The starting design is a 63-residue helical minibinder against the cell division protein ZapA from Stenotrophomonas.

Target sequence: MTPSELEARFAQYDERIAALEAEKQANSWFTLAVIGSHPDTEMLLEVVRAAIQTLRGKTSSEAPAGVAAATVLRLLEIERQILKAQQSRQELAEAAEAERLLEQQRAGSEQER

Starting binder: SMTKEQLKRFIAVVAAEMDDDGVEEVLKELLKRVEENQPEEVIKLLFAYFMFGPEGFKEALKQ

A model of the two together, with the target as the first chain:
């Protein structure tokens, strides 16, 4: 292989890496948008956990170990994102309820006068 | 368009993934625009922060 041919080969790999990084970033943004807006996060959690369980059952068998293990790691990251989103929703709901109760106390005080 | 509650949920999910010293200032700017009912600006700024970090956020603020 000539130096010129080697240079062309590295340029191709750079393009492939950039495309994979772009795909990863676009998918990450979309995944967070879905998690943040989804009405049934428990369903999302069940789907992700089922995929993790399936892949872990196969990691000791025939699949290329690097790809299967990397897929599990990504799914665990998504599971964590869903769990964090559930926690954040609970916190936002508690803050909104506290605000509503404060409003009721003010209204009740006005009526007692 | 998105409600204030939907915007806050989206901000929270994305902000949880950003691990930098400036995230609190970013949240302050985004929540200000939520209260100003500017959902498109919130999404634009949030995406700039997600993709390009604090520098991209600062650049998007100039627009």
């Amino acid at each position: 292989m000539t130096p010129s041919e080697l240079e062309a080969r590295f340029a191709q790999y750079d393009e492939r890496i950039a495309a994979l990084e772009a795909e990863k970033q676009a998918n990450s943004w979309f995944t967070l948008a879905v998690i943040g807006s989804h009405p049934d996060t428990e369903m999302l959690l069940e789907v992700v956990r089922a995929a993790i369980q399936t892949l872990r059952g196969k990691t000791s068998s025939e699949a290329p170990a690097g790809v299967a293990a990397a897929t599990v790691l990504r799914l665990l990251e998504i599971e964590r994102q869903i769990l964090k989103a559930q926690q954040s929703r609970q916190e936002l709901a508690e803050a909104a309820e506290a605000e509503r109760l404060l409003e009721q106390q003010r209204a009740g005080s006005e009526q007692e006068r | 368009s998105m409600t204030k509650e939907q915007l806050k949920r989206f901000i929270a999910v994305v902000a949880a993934e950003m691990d930098d010293d400036g995230v609190e200032e970013v949240l302050k700017e985004l929540l200000k625009r939520v209260e100003e009912n500017q959902p498109e600006e919130v999404i634009k700024l949030l995406f700039a922060y997600f993709m390009f970090g604090p520098e991209g956020f600062k650049e998007a603020l100039k627009q």

All structures and binding outcomes here are predicted rather than measured.

On binder helix 1, Phe10, Val13 and Val14 cover a largely nonpolar patch around ZapA Leu32, while Glu17 forms a salt bridge with ZapA Arg80. From binder helix 3, Leu46, Phe47 and Phe50 gather around ZapA Trp29. Each variant mutates the best design so far, initially this one.

What does Arg9Trp/Glu17Asn/Val23Ala do?

Result: The variant is less likely to bind, by the model, and has no reliable placement. Trp9 removes a positive charge near ZapA Arg89, but neutral Asn17 cannot keep the salt bridge. Val23, on helix 2, has no steady target contact to lose.

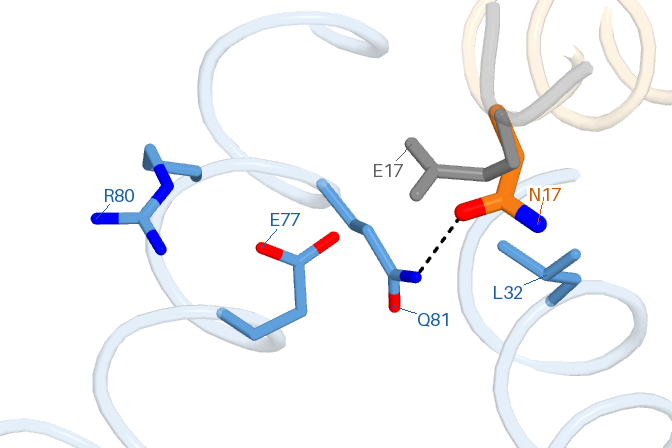
Glu17Asn near ZapA Arg80 and Gln81, with the old side chain gray, the new orange and target residues blue. Each close-up shows one of several predicted models, with close polar atoms joined by dashes; some don't hold up in repeat predictions, and the text doesn't count them.

How does Arg9Trp/Glu17Asn/Val26Ile fare?

Result: Predicted binding is less likely, and the pose is uncertain. Binder Val26 also lies outside the interface, so suspicion falls on the two mutations shared with the previous variant.

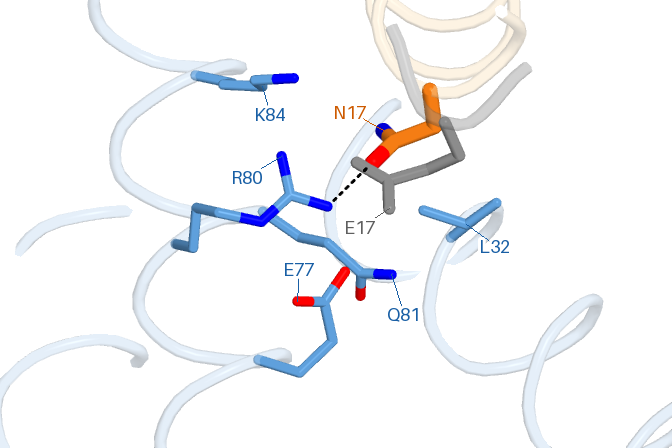
Glu17Asn beside ZapA Arg80, Gln81 and Lys84.

What about Glu17Asp/Phe50Tyr?

Result: The model rates binding less likely and leaves the new contacts unresolved. Aspartate keeps the charge but has less reach toward ZapA Arg80, while tyrosine adds a hydroxyl to the ring lying against ZapA Trp29. Either could matter.

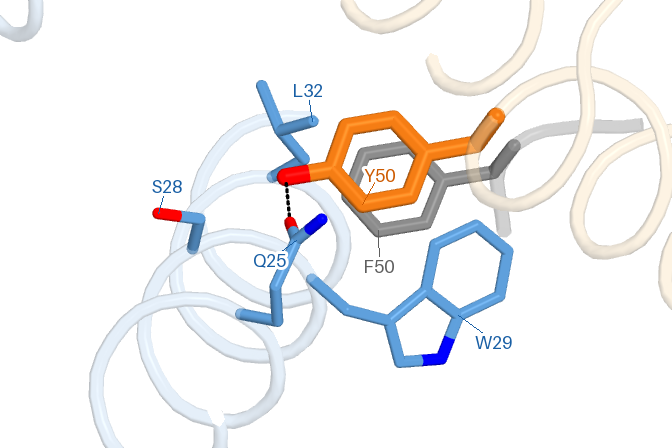
Phe50Tyr with ZapA Ser28, Trp29 and Leu32.

What follows from Glu5Gln/Val13Leu/Phe50Tyr?

Result: This variant is less likely to bind, by the model, which cannot place it securely. Leucine enlarges a side chain facing ZapA Leu32, Gly36 and Ala85, and binder Glu5 has no steady partner. The contacts do not identify a cause.

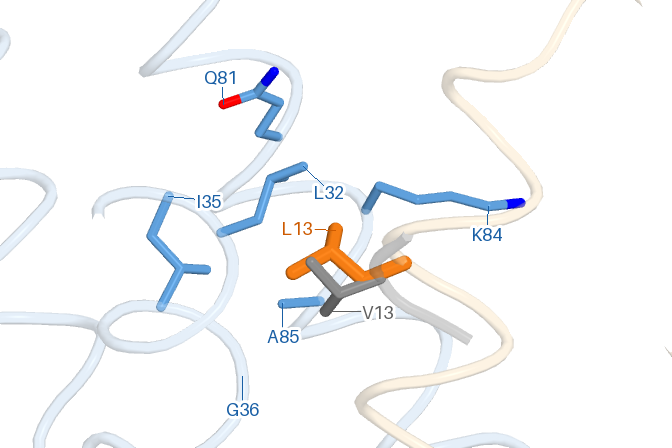
Val13Leu among ZapA Leu32, Gly36 and Ala85.

How does Glu17Asp/Ile43Met/Glu59Lys compare?

Result: Binding is computed to be less likely, with no dependable pose. In the starting binder, Ile43 only grazes ZapA Trp29 and Glu59 makes no steady contact, so shortening the salt-bridging residue is a plausible cause.

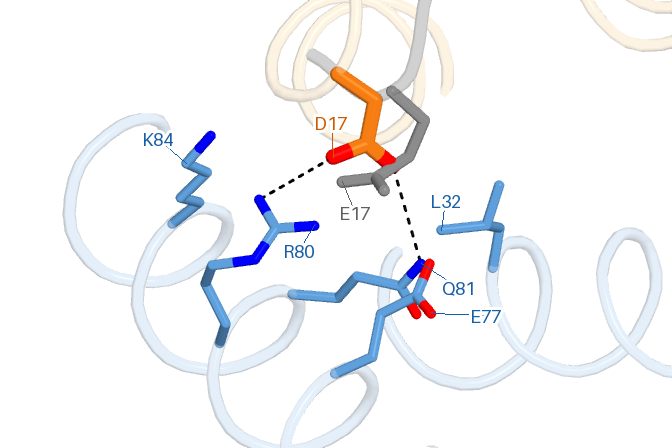
Glu17Asp near ZapA Glu77, Arg80 and Gln81.

What happens with Val13Leu/Glu17Asp/Phe50Lys?

Result: By the model, binding is less likely and the arrangement unclear. Besides shortening residue 17, the variant puts a flexible, charged chain where a ring covers ZapA Trp29 and Leu32, probably a poor match for that nonpolar surface.

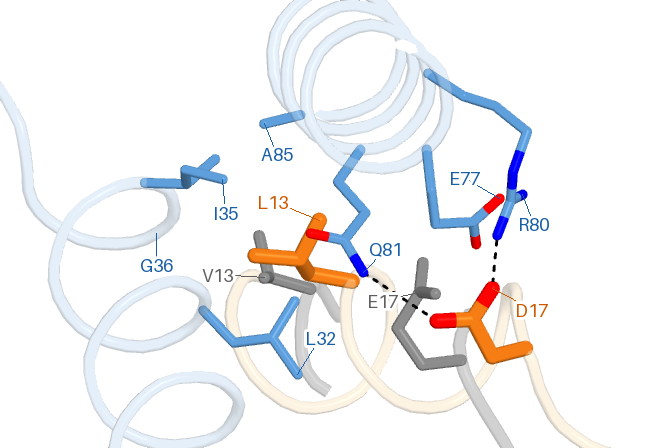
Val13Leu and Glu17Asp with ZapA Leu32, Arg80 and Ala85.

What is the effect of Arg9Pro/Val13Ser/Phe50Val?

Result: The model finds it less likely to bind and settles on no pose. Proline may disrupt helix 1, serine makes a nonpolar contact polar, and valine offers ZapA Trp29 less surface than phenylalanine does.

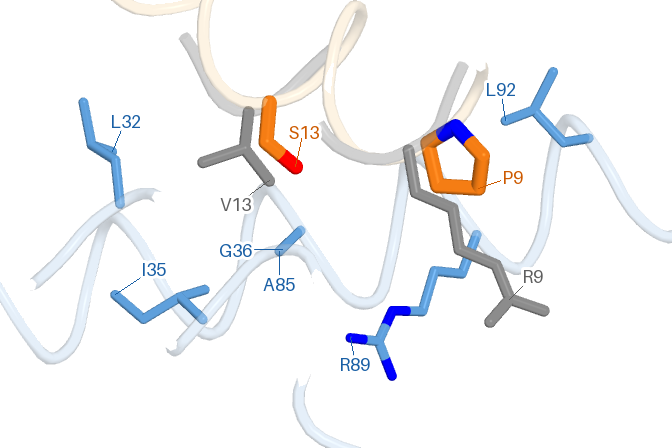
Val13Ser and Arg9Pro with ZapA Leu32, Ala85 and Arg89.

Where does Lys8Arg/Glu17Ser/Phe50Gln lead?

Result: It is predicted to be less likely to bind, with uncertain placement. Binder position 8, originally against ZapA Leu92, stays positive. Losing the acid at 17 and the ring at 50 seems more consequential.

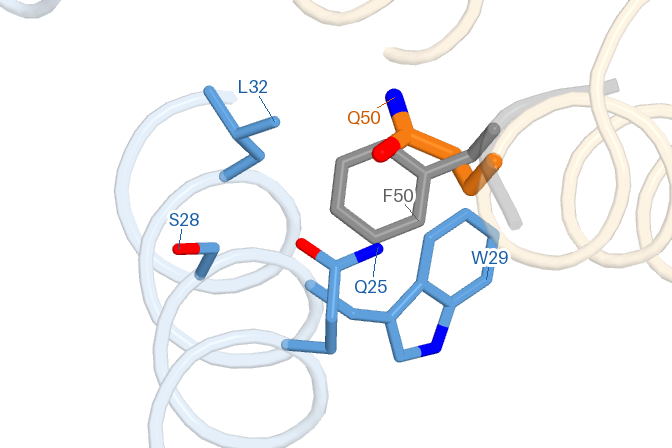
Phe50Gln, laid onto the earlier design's pose, beside ZapA Trp29 and Leu32.

How does Arg9Trp/Val13Leu/Phe52Gly fare?

Result: The variant is more likely to bind, by the model, and becomes the best design so far. Trp9 rests against ZapA Arg89 as arginine did, without the like charge. Leu13 keeps ZapA Leu32 and Ala85 and reaches the target's Ile35 and Lys84. Position 52 has no steady contact before or after.

Elsewhere, binder Met2 meets ZapA Ser37, binder Gln6 hydrogen-bonds to that serine's backbone, and binder Phe10 forms a backbone-to-backbone hydrogen bond with ZapA Gly36. Reduced repulsion and fuller packing may help, but Trp9 and Leu13 each appear in earlier losing variants, so the credit belongs to the combination.

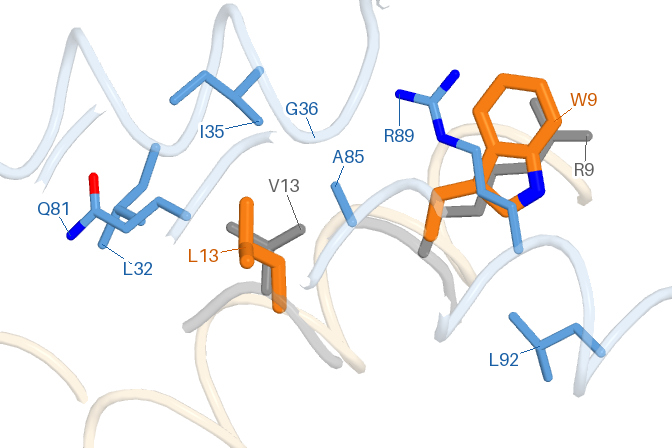
Val13Leu and Arg9Trp with ZapA Leu32, Ile35 and Arg89.

What does Glu17Asn/Phe50Tyr do?

Result: Modelled binding becomes less likely. Asn17 still touches ZapA Leu32 and hydrogen-bonds to ZapA Gln81, but the salt bridge is gone. Tyr50 keeps the ring's contacts except ZapA Gln25. A neutral hydrogen bond may be an inadequate substitute for the charge pair.

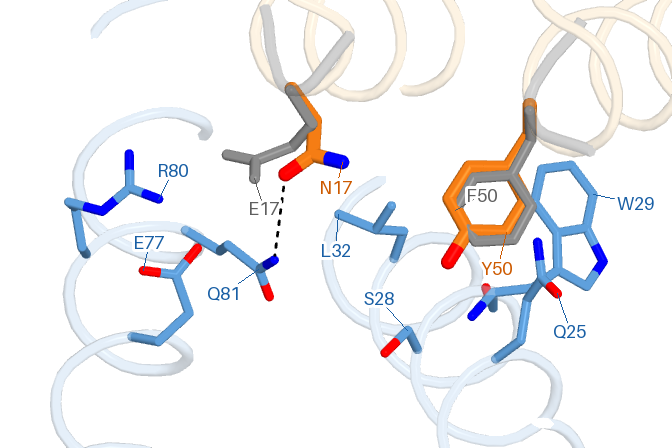
Phe50Tyr and Glu17Asn with ZapA Trp29, Leu32 and Arg80.

What about Trp9Arg/Glu36Lys/Phe50Arg?

Result: This one is far less likely to bind, by the model, and lacks a trustworthy pose. Arg9 could restore repulsion with ZapA Arg89, and Arg50 swaps an aromatic contact for a charge. Binder Glu36 has no steady target partner.

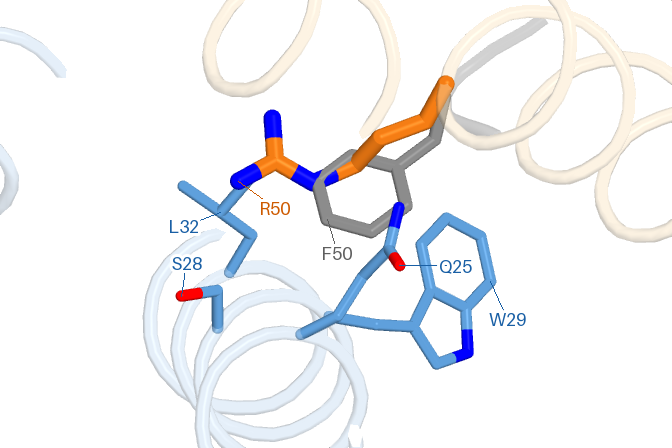
Phe50Arg, laid onto the earlier design's pose, near ZapA Trp29 and Leu32.

What comes of Leu27Lys/Phe47His/Phe50Tyr?

Result: The model judges binding more likely, and all three mutations carry forward. His47 keeps a ring against ZapA Trp29. Tyr50 touches ZapA Trp29 and Leu32 but loses the target's Gln25 and Ser28, while position 27 stays off the interface. Binder Ala12 gains contact with ZapA Leu92, and binder Glu17 loses its hydrogen bond to ZapA Gln81. These mixed changes do not clearly explain the gain.

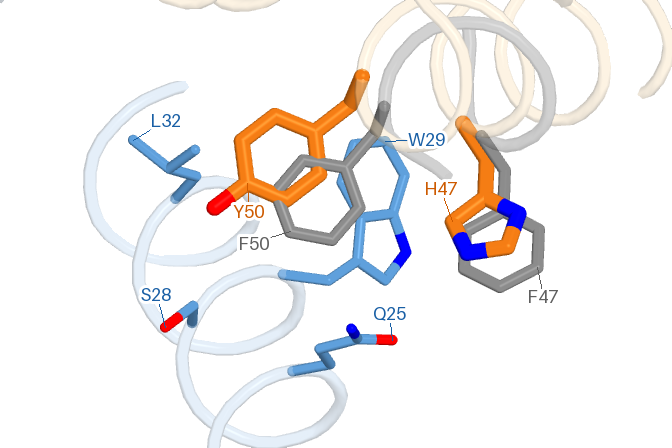
Phe50Tyr and Phe47His around ZapA Trp29 and Leu32.

How does Gln6Asn/Glu17Gln/His47Met compare?

Result: Binding is far less likely in the prediction, which gives no reliable geometry. In the best design so far, Glu17 pairs with both Arg80 and Lys84 of ZapA, salt bridges that glutamine cannot make. Asn6 may also fall short of the ZapA Ser37 backbone, and Met47 removes a ring beside ZapA Trp29.

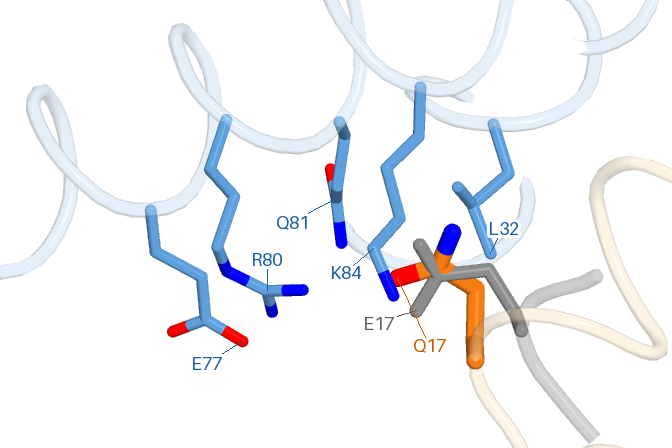
Glu17Gln near ZapA Arg80 and Lys84.

What happens with Glu5Gln/Leu45Ile?

Result: By the model, the variant is more likely to bind, so both mutations are kept. Neither position contacts the target steadily before or after, and binder Trp9 loses a contact with ZapA Ser37. The contacts leave this improvement unexplained.

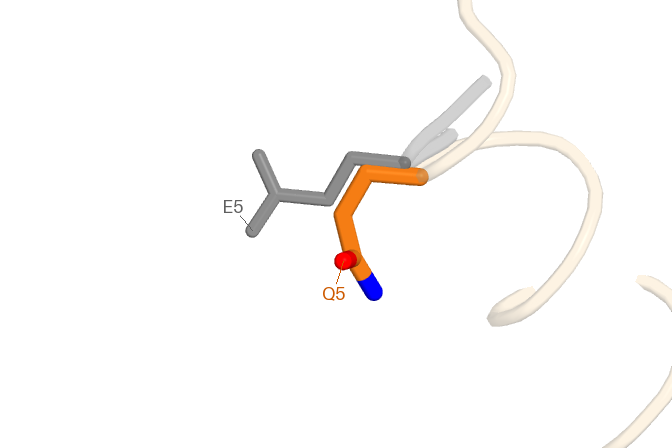
Glu5Gln, with no target residue close enough to draw.

What is the effect of Ala12Gln/Glu17Leu?

Result: The pair makes predicted binding less likely. Position 12 trades ZapA Leu92 for Ser88, and binder Leu13 loses ZapA Gly36. Leu17 lies against ZapA Leu32 and Gln81, packing that may not repay the lost salt bridges.

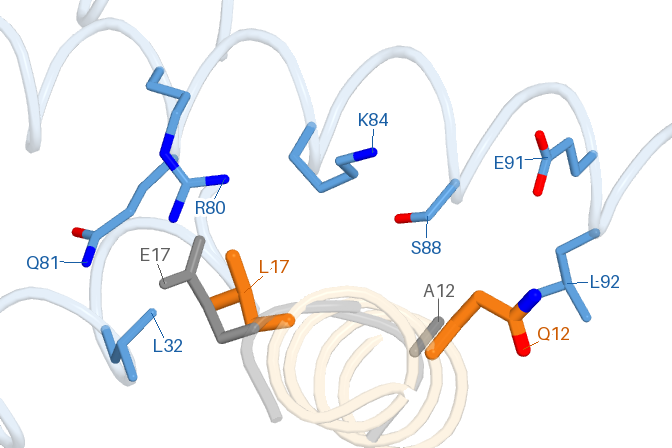
Glu17Leu and Ala12Gln with ZapA Leu32, Gln81, Ser88 and Leu92.

Where does Met2Ala/Lys8Tyr/Glu17Pro lead?

Result: The model considers it far less likely to bind and cannot position it confidently. Proline removes the charge at 17 and may distort helix 1. Ala2 shortens the side chain touching ZapA Ser37, whereas the replaced Lys8 only brushes ZapA Leu92.

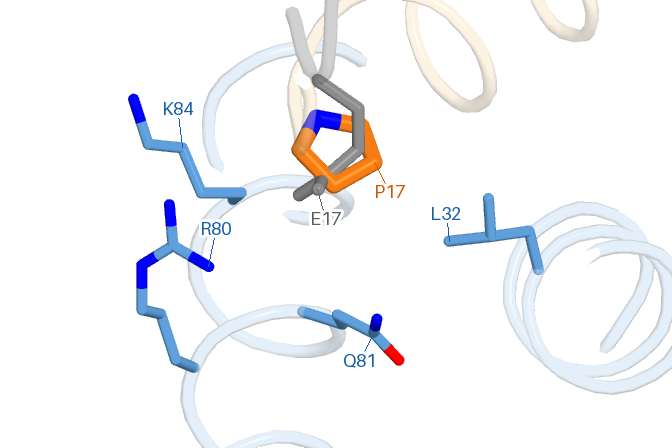
Glu17Pro beside ZapA Arg80, Gln81 and Lys84.

What does Leu13Met/Val14Gln/Ala16Asp do?

Result: It is far less likely to bind, by the model, and its contacts are uncertain. Methionine may disturb Leu13's fit around ZapA Leu32 and Ile35. Gln14 adds polarity near ZapA Trp29, and aspartate favors helices less than Ala16, whose backbone hydrogen-bonds to ZapA Lys84.

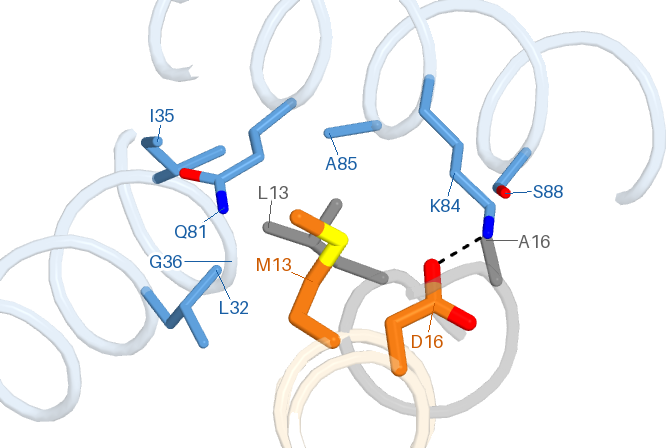
Leu13Met and Ala16Asp with ZapA Leu32, Ile35 and Lys84.

The best design overall carries Glu5Gln/Arg9Trp/Val13Leu/Leu27Lys/Leu45Ile/Phe47His/Phe50Tyr/Phe52Gly and is predicted to be far more likely to bind than the start.

Final binder: SMTKQQLKWFIALVAAEMDDDGVEEVKKELLKRVEENQPEEVIKILHAYYMGGPEGFKEALKQ

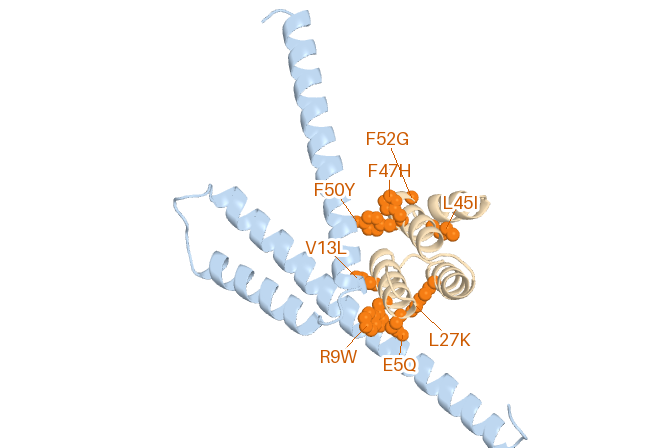
The final complex, with ZapA pale blue, the binder pale orange and side chains that differ from the start as orange spheres.

The predictions favor a binder whose first helix lays nonpolar side chains, Phe10 and Leu13, over the ZapA patch around Leu32 and Gly36, with uncharged Trp9 against ZapA Arg89. They favor glutamate at binder position 17, within reach of ZapA Arg80 and Lys84; every variant replacing it fares worse, even with aspartate. Binder Met2 and Gln6 extend the interface to ZapA Ser37. On helix 3, Leu46 and rings at 47 and 50 cover ZapA Trp29, and those rings can carry polar groups, as His47 and Tyr50 do.

No mutation is tested alone, so these preferences are inferences. The predictions argue against shortening or neutralizing binder residue 17, placing nonaromatic residues at 50, putting proline in helix 1, and making positions 12 to 14 or 16 polar.